# Fitting a nanobody to a Streptomyces repeat protein

How can one binder satisfy greasy side chains and charged ones lying side by side? This site on a Streptomyces tetratricopeptide repeat protein mixes both, mostly on helices: nonpolar groups that favor burial, and acids that need polar partners when covered. All structures and outcomes here are computed, so real binding may differ.

Target: MSEHVGAARQLAGLVLDLARILGPDHPDTLLTRQEHAWELGQAGEHAEAARLYSKLAADRARVNGADHVDTLVTRHAHALYLGQAGEHTEAARLLAELAADRARFLGADHPDTLLTRQEHAWELGQAGEHMEAARLYAELAADRARFLKPDHPNTLSLKKIPKP

Starting nanobody: DVQLVESGGGLVQPGGSLRLSCAASESISSTRLTAWYRQGPGEQRELVAVILSSGTIGYADSVKGRFTISRDNAKNMVYLLMSNLRPEDTAVYYCNRGKRGPWGQGTQVTVSS

Computed backbone of the complex, before any changes:
Amino acid sequence: MSEHVGAARQLAGLVLDLARILGPDHPDTLLTRQEHAWELGQAGEHAEAARLYSKLAADRARVNGADHVDTLVTRHAHALYLGQAGEHTEAARLLAELAADRARFLGADHPDTLLTRQEHAWELGQAGEHMEAARLYAELAADRARFLKPDHPNTLSLKKIPKP
Amino acid sequence: DVQLVESGGGLVQPGGSLRLSCAASESISSTRLTAWYRQGPGEQRELVAVILSSGTIGYADSVKGRFTISRDNAKNMVYLLMSNLRPEDTAVYYCNRGKRGPWGQGTQVTVSS
Repeated sequence: MSEHVGAARQLAGLVLDLARILGPDHPDTLLTRQEHAWELGQAGEHAEAARLYSKLAADRARVNGADHVDTLVTRHAHALYLGQAGEHTEAARLLAELAADRARFLGADHPDTLLTRQEHAWELGQAGEHMEAARLYAELAADRARFLKPDHPNTLSLKKIPKP
Repeated sequence: DVQLVESGGGLVQPGGSLRLSCAASESISSTRLTAWYRQGPGEQRELVAVILSSGTIGYADSVKGRFTISRDNAKNMVYLLMSNLRPEDTAVYYCNRGKRGPWGQGTQVTVSS
């Protein structure tokens, strides 16, 4: 815990230095902002981490494009830290949008698309939307069975499927 | 626990050159960033030059064209070649993994007429 606090403080300073030396949109500046936000989240500062990931996602979309892998990963982290901060309704909204975008960019059967749909359903459940969460889990299980063989570990069921 | 040790400082005349060395206890290629900072008398520590594992190199405006950062991965060394030195370059120079600390002892560079 204290190790992450120290790292976050040091990285905040480095972000400013690199923005001056390399420019604010430089890939290494953006990567350092990602490291800073991650260390804050690991230090328990979930709301602040979410805020930093929100800004970083917007900047990456502007610099690299909305369909760029770094943009999508950053949006994912933003939503996850919102959920960790207790903002489950907003996290669910962002994960729904991200799942739709990942399906469009990567494909409906892509592992990242399927994982995002799972996380969306989970956040809906945390937000009290239990009927909709159950519907999405059932739909996801059916889709996984269609895309993957039943003996794969990603096939959903009410009971955990043992590894082969 | 990367340890960085600075060396190569000294007294030089204006217009002179020095090469500073930063010895690392771990492989430089596994360290994303190595940076040189300096702190002049009564001043705050400032970033002077950076070299990243990606090959990216950056310089503060005050030293562009006069300073060159480089690395030797086989020797785990990062260098700062300082040319056309000026009195305002007088400072203790530190190398660091870019997290602003912990700081080593540094190496003194003094440029005087």

Numbering runs sequentially along each chain, without an antibody scheme. Each mutant is made from, and compared with, the working design, the best so far. Changes are always in the binder.

## 1. L52A + G58Q

How would you describe the impact of L52A + G58Q on binding?

Prediction: Strongly negative, most likely. In CDR2, L52 packs against target D28 and G58 grazes target I21 and L22. The mutant has no reliable pose. Glutamine may crowd the target, or alanine may leave a gap.

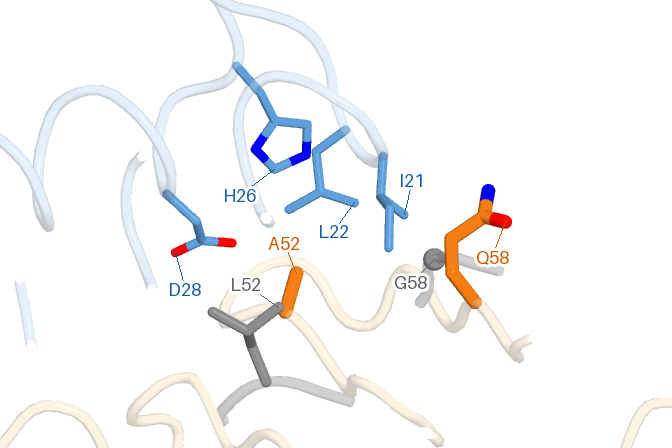
L52A + G58Q near target I21, L22, H26 and D28, with old side chains gray, new ones orange and target residues blue. In every panel, a dashed line is a polar contact in that particular model; some don't hold up in repeat predictions, and the text doesn't count them.

## 2. R32N + L33F

If R32N + L33F is introduced, is binding predicted to drop?

Prediction: Yes, sharply. In CDR1, R32 forms salt bridges with target D28 and E35, hydrogen-bonds to T32 and lies against L31, while binder L33 rests on target L14. No dependable complex remains. Asparagine lacks arginine's charge and reach, though phenylalanine's bulk may also matter.

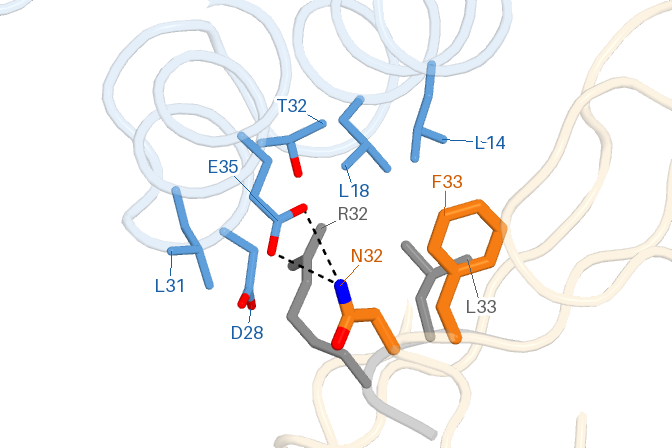
R32N + L33F near target L14, D28 and E35.

## 3. R32F + S54T

Does R32F + S54T outperform the working design?

Prediction: No, it falls far short, without a trustworthy pose. Phenylalanine cannot pair with the acids that R32 holds. Threonine keeps the hydroxyl that S54 in CDR2 offers target D28, making position 32 the likelier cause.

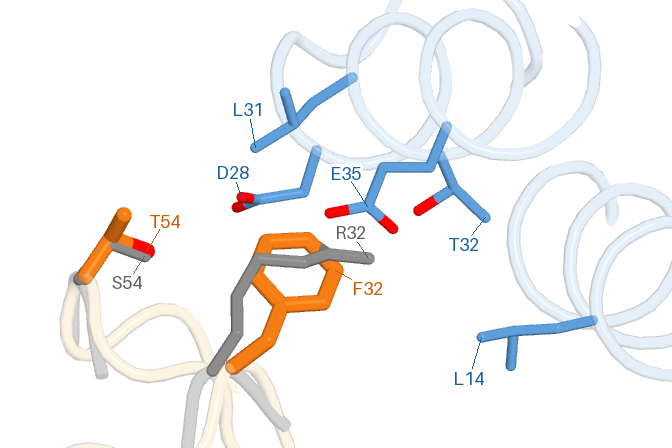
R32F + S54T, laid onto the earlier pose, near target D28, T32 and E35.

## 4. R32G + I57L

Does R32G + I57L affect binding?

Prediction: It seems to: binding weakens greatly, and the pose becomes uncertain. Glycine removes the whole side chain that spans target D28 and E35. I57 in CDR2 only brushes target L22, so probably has less to lose.

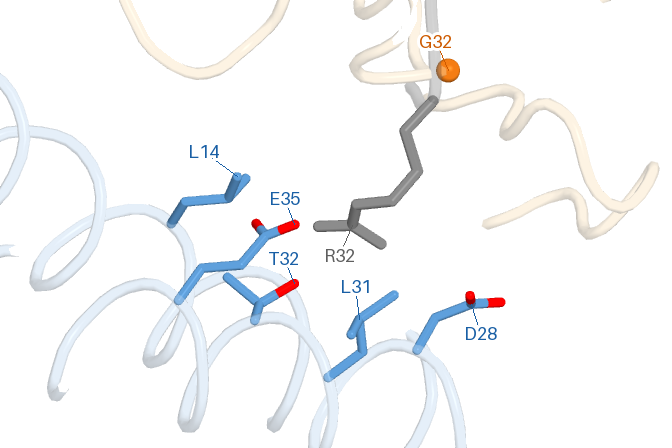
R32G near target D28, L31, T32 and E35.

## 5. R100K + G101D

What impact does R100K + G101D have on binding?

Prediction: Positive, most likely. In CDR3, R100 has no lasting contact, whereas K100 makes a backbone hydrogen bond with target Q10. Position 101 skims Q10 before and after. The loop may sit better, though neither change is isolated. Both join the working design.

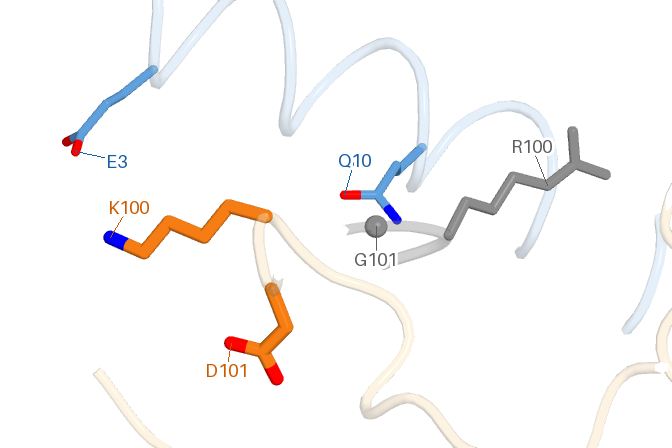
R100K + G101D near target E3 and Q10, with the old binder laid onto the new pose.

## 6. L52G + T56S + G98T

With L52G + T56S + G98T, is binding predicted to drop?

Prediction: No, it stays about level. G52 loses the packing on target D28. In CDR2, T56 packs on target L22 and H26 and hydrogen-bonds to D28; serine gives up the packing but bonds to both H26 and D28. T98 in CDR3 settles on target L14, while binder L33 shifts from L14 to D28 and R32 gains a bond to D28's backbone. Gains may offset losses, and the working design stands.

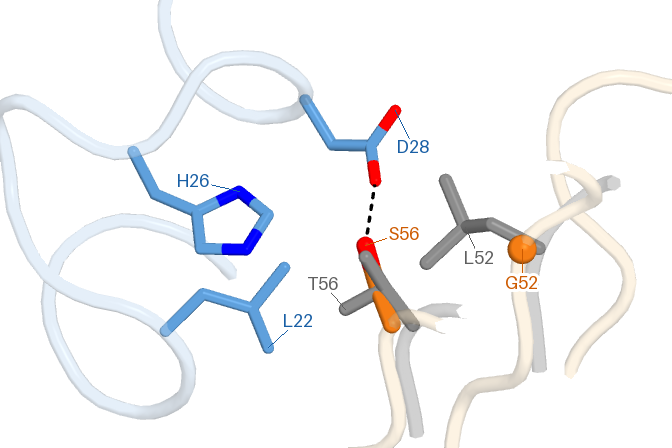
T56S and L52G near target L22, H26 and D28.

## 7. L52K + Y59T

Does L52K + Y59T outperform the working design?

Prediction: No, it does far worse, with no credible pose. Lysine looks suited to target D28, but binder R32 already pairs with that acid, and a second positive charge may fit poorly. Y59 in CDR2, which grazes target I21, also loses its ring.

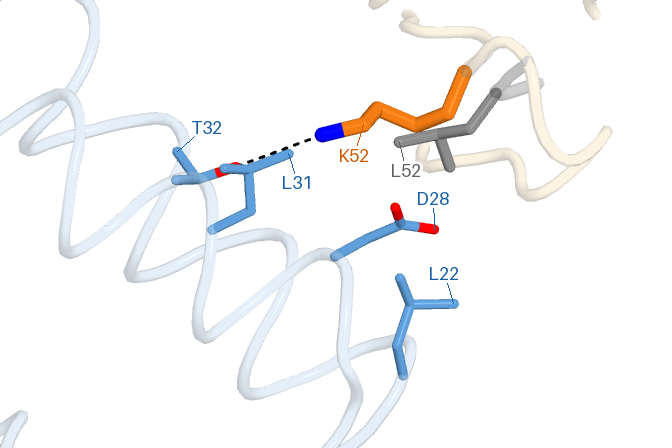
L52K near target L22, D28, L31 and T32.

## 8. L33V + K99G

Does L33V + K99G affect binding?

Prediction: It seems to: binding improves greatly. V33 keeps the packing on target L14. In CDR3, K99 gives up a salt bridge with target E39, and glycine only skims Q10. However, binder G98 gains a backbone hydrogen bond with Q10, and K100 packs against it. Glycine may let the loop settle closer, or valine may fit better. Both are kept.

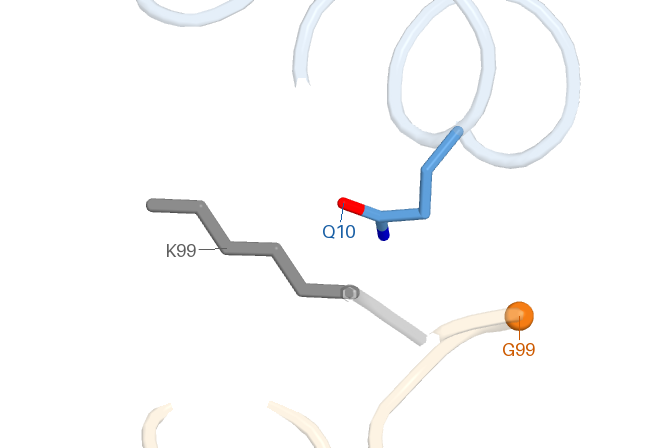
K99G near target Q10, with the old binder laid onto the new pose.

## 9. R32L + K100S

How would you describe the impact of R32L + K100S on binding?

Prediction: Very negative, most likely, with no reliable pose. Leucine could mimic arginine's packing on target L31, but none of its polar bonds. Serine also shortens the side chain that lies on target Q10.

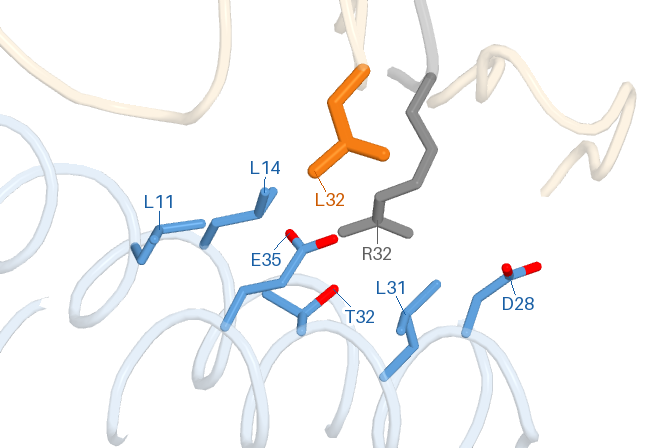
R32L near target D28, L31, T32 and E35.

## 10. I57L + G99S

Assuming I57L + G99S is introduced, is binding predicted to drop?

Prediction: Yes, it drops. The two positions still just brush target L22 and Q10, respectively, but binder T56 loses its hydrogen bond to target D28. Leucine may nudge its neighbor, or serine may restrict CDR3.

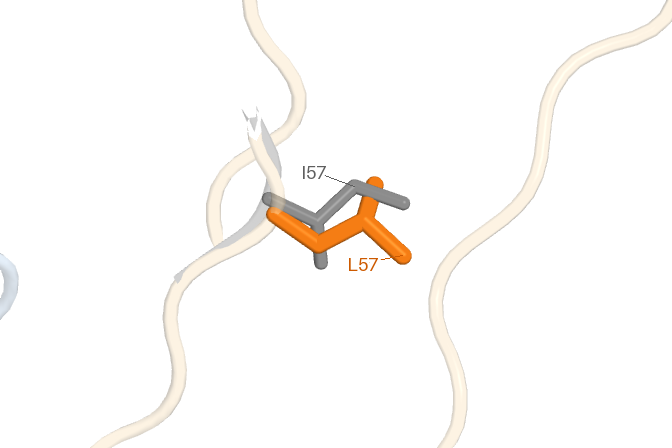
I57L, with no target residue close enough to draw.

## 11. R32K + K100P

Does R32K + K100P outperform the working design?

Prediction: No, it badly underperforms and has no dependable pose. Lysine keeps the charge but lacks arginine's broad guanidinium group, so may not span target D28 and E35. Proline could also distort CDR3 beside target Q10.

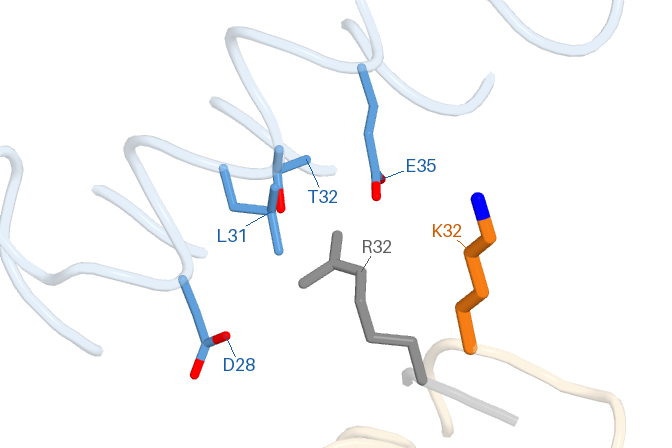
R32K near target D28, L31, T32 and E35.

## 12. L52V + S54R + G58S

Does L52V + S54R + G58S affect binding?

Prediction: It seems to: binding weakens drastically, leaving the pose unresolved. Arginine may be too long to replace S54's close hydrogen bond to target D28. Valine also shortens the packing there, and serine adds bulk beside target I21 and L22.

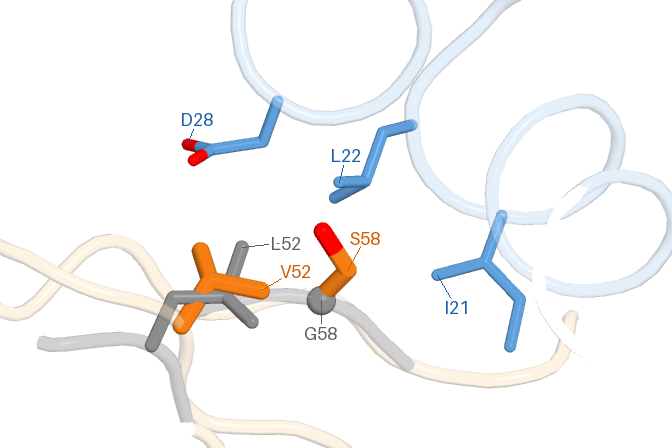
L52V and G58S, laid onto the earlier pose, near target I21, L22 and D28.

## 13. R32K + L52G + T56V

What impact does R32K + L52G + T56V have on binding?

Prediction: Strongly negative, most likely, with no convincing complex. All three original residues touch target D28. Valine keeps threonine's shape without its hydrogen-bonding hydroxyl. Since mutant 6 tolerates G52, the other two changes are more suspect.

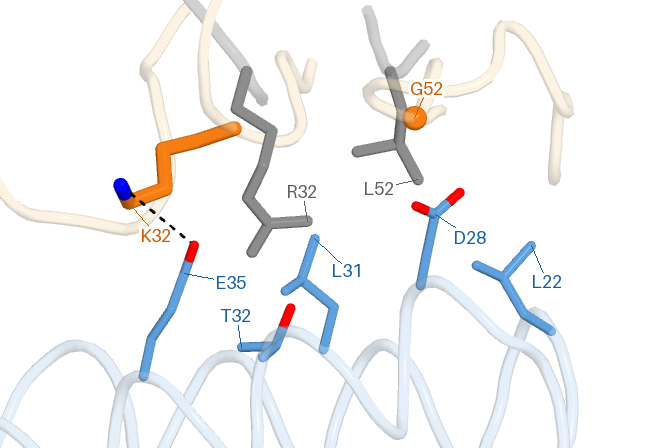
R32K and L52G near target L22, D28 and E35.

## 14. S30G + T34L + L52I

With S30G + T34L + L52I, is binding predicted to drop?

Prediction: No, it rises. I52 packs on target D28 as leucine does, and CDR1 positions 30 and 34 make no lasting target contact before or after. These contacts do not explain the gain. All three changes are carried forward.

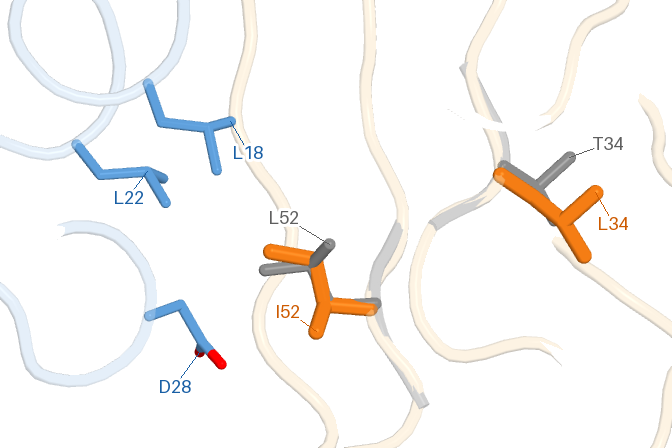
L52I and T34L near target L18, L22 and D28.

## 15. V33A + T56I + G58D

Does V33A + T56I + G58D outperform the working design?

Prediction: No, it trails far behind, without a trustworthy pose. Alanine offers target L14 less surface, isoleucine cannot hydrogen-bond to target D28, and aspartate brings charge beside nonpolar target I21 and L22. Any of these could be responsible.

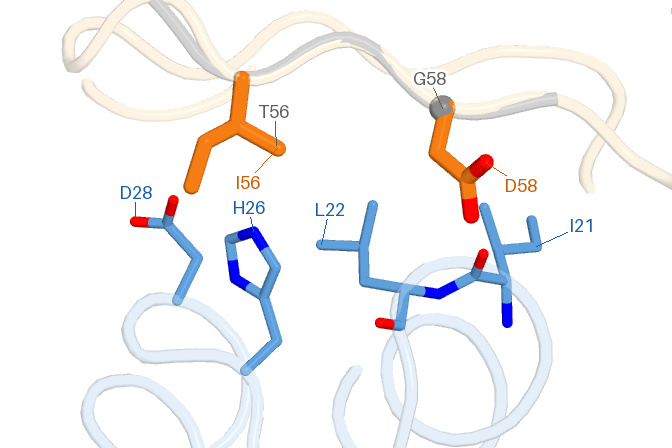
T56I and G58D, laid onto the earlier pose, near target I21, L22, H26 and D28.

## 16. I52N + G99N

Does I52N + G99N affect binding?

Prediction: It seems to: binding weakens greatly. N52 still packs on target D28 and adds a hydrogen bond, N99 bonds to target Q10's backbone, and binder V50 gains packing on target L22. Yet binder S54 loses its bond to D28, and G98 its bond to Q10. The new bonds may displace better ones.

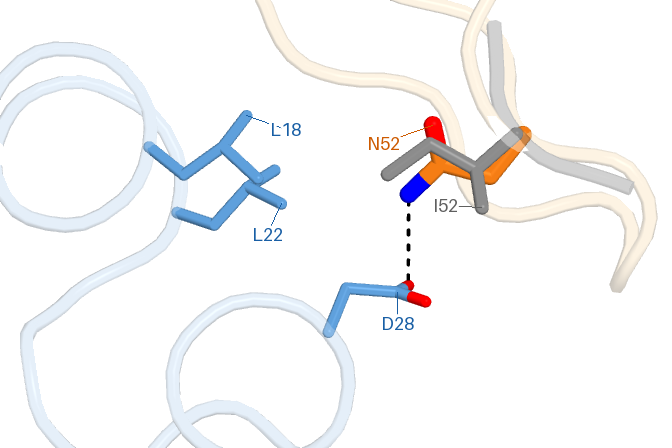
I52N near target L18, L22 and D28.

## 17. S54A + G98W

How would you describe the impact of S54A + G98W on binding?

Prediction: Very negative, most likely. A54 loses the hydrogen bond to target D28. W98 packs on target L11 and L14 but gives up glycine's backbone bond with Q10. The added nonpolar contact apparently cannot repay those losses.

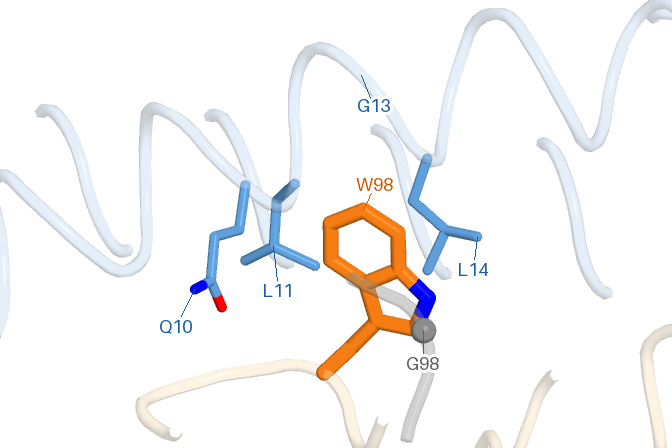
G98W near target Q10, L11, G13 and L14.

## What this target wants

The best design is mutant 14, predicted to bind far better than the start. It carries S30G + L33V + T34L + L52I + K99G + R100K + G101D.

Final nanobody: DVQLVESGGGLVQPGGSLRLSCAASESISGTRVLAWYRQGPGEQRELVAVIISSGTIGYADSVKGRFTISRDNAKNMVYLLMSNLRPEDTAVYYCNRGGKDPWGQGTQVTVSS

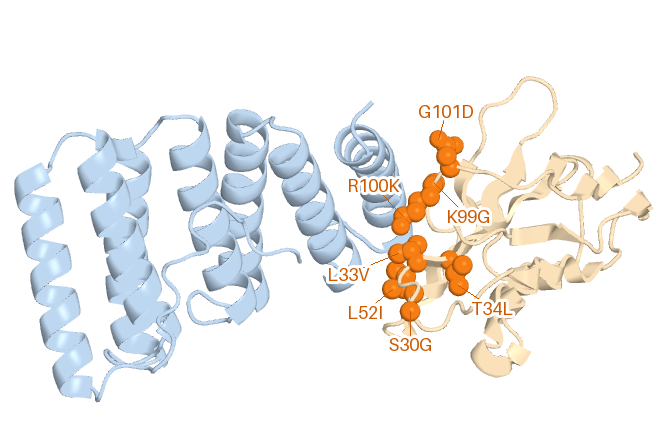
The final complex, with the target pale blue, the binder pale orange and side chains that differ from the start as orange spheres.

The predictions favor arginine at binder position 32, spanning target D28 and E35, with small hydroxyl side chains at 54 and 56 also bonding to D28. Every mutant lacking R32 loses its pose, though each carries other changes too.

Around these polar bonds, they favor aliphatic packing: binder V33 on target L14, framework L47 on D17 and I21, V50 on L18, and I52 on D28. In CDR3, they favor glycines at 98 and 99 followed by K100, a stretch that meets target Q10.

Combinations to avoid, on these predictions, are those that replace R32, remove the hydroxyl at 54 or 56, enlarge G58, or trade established bonds with D28 and Q10 for new contacts.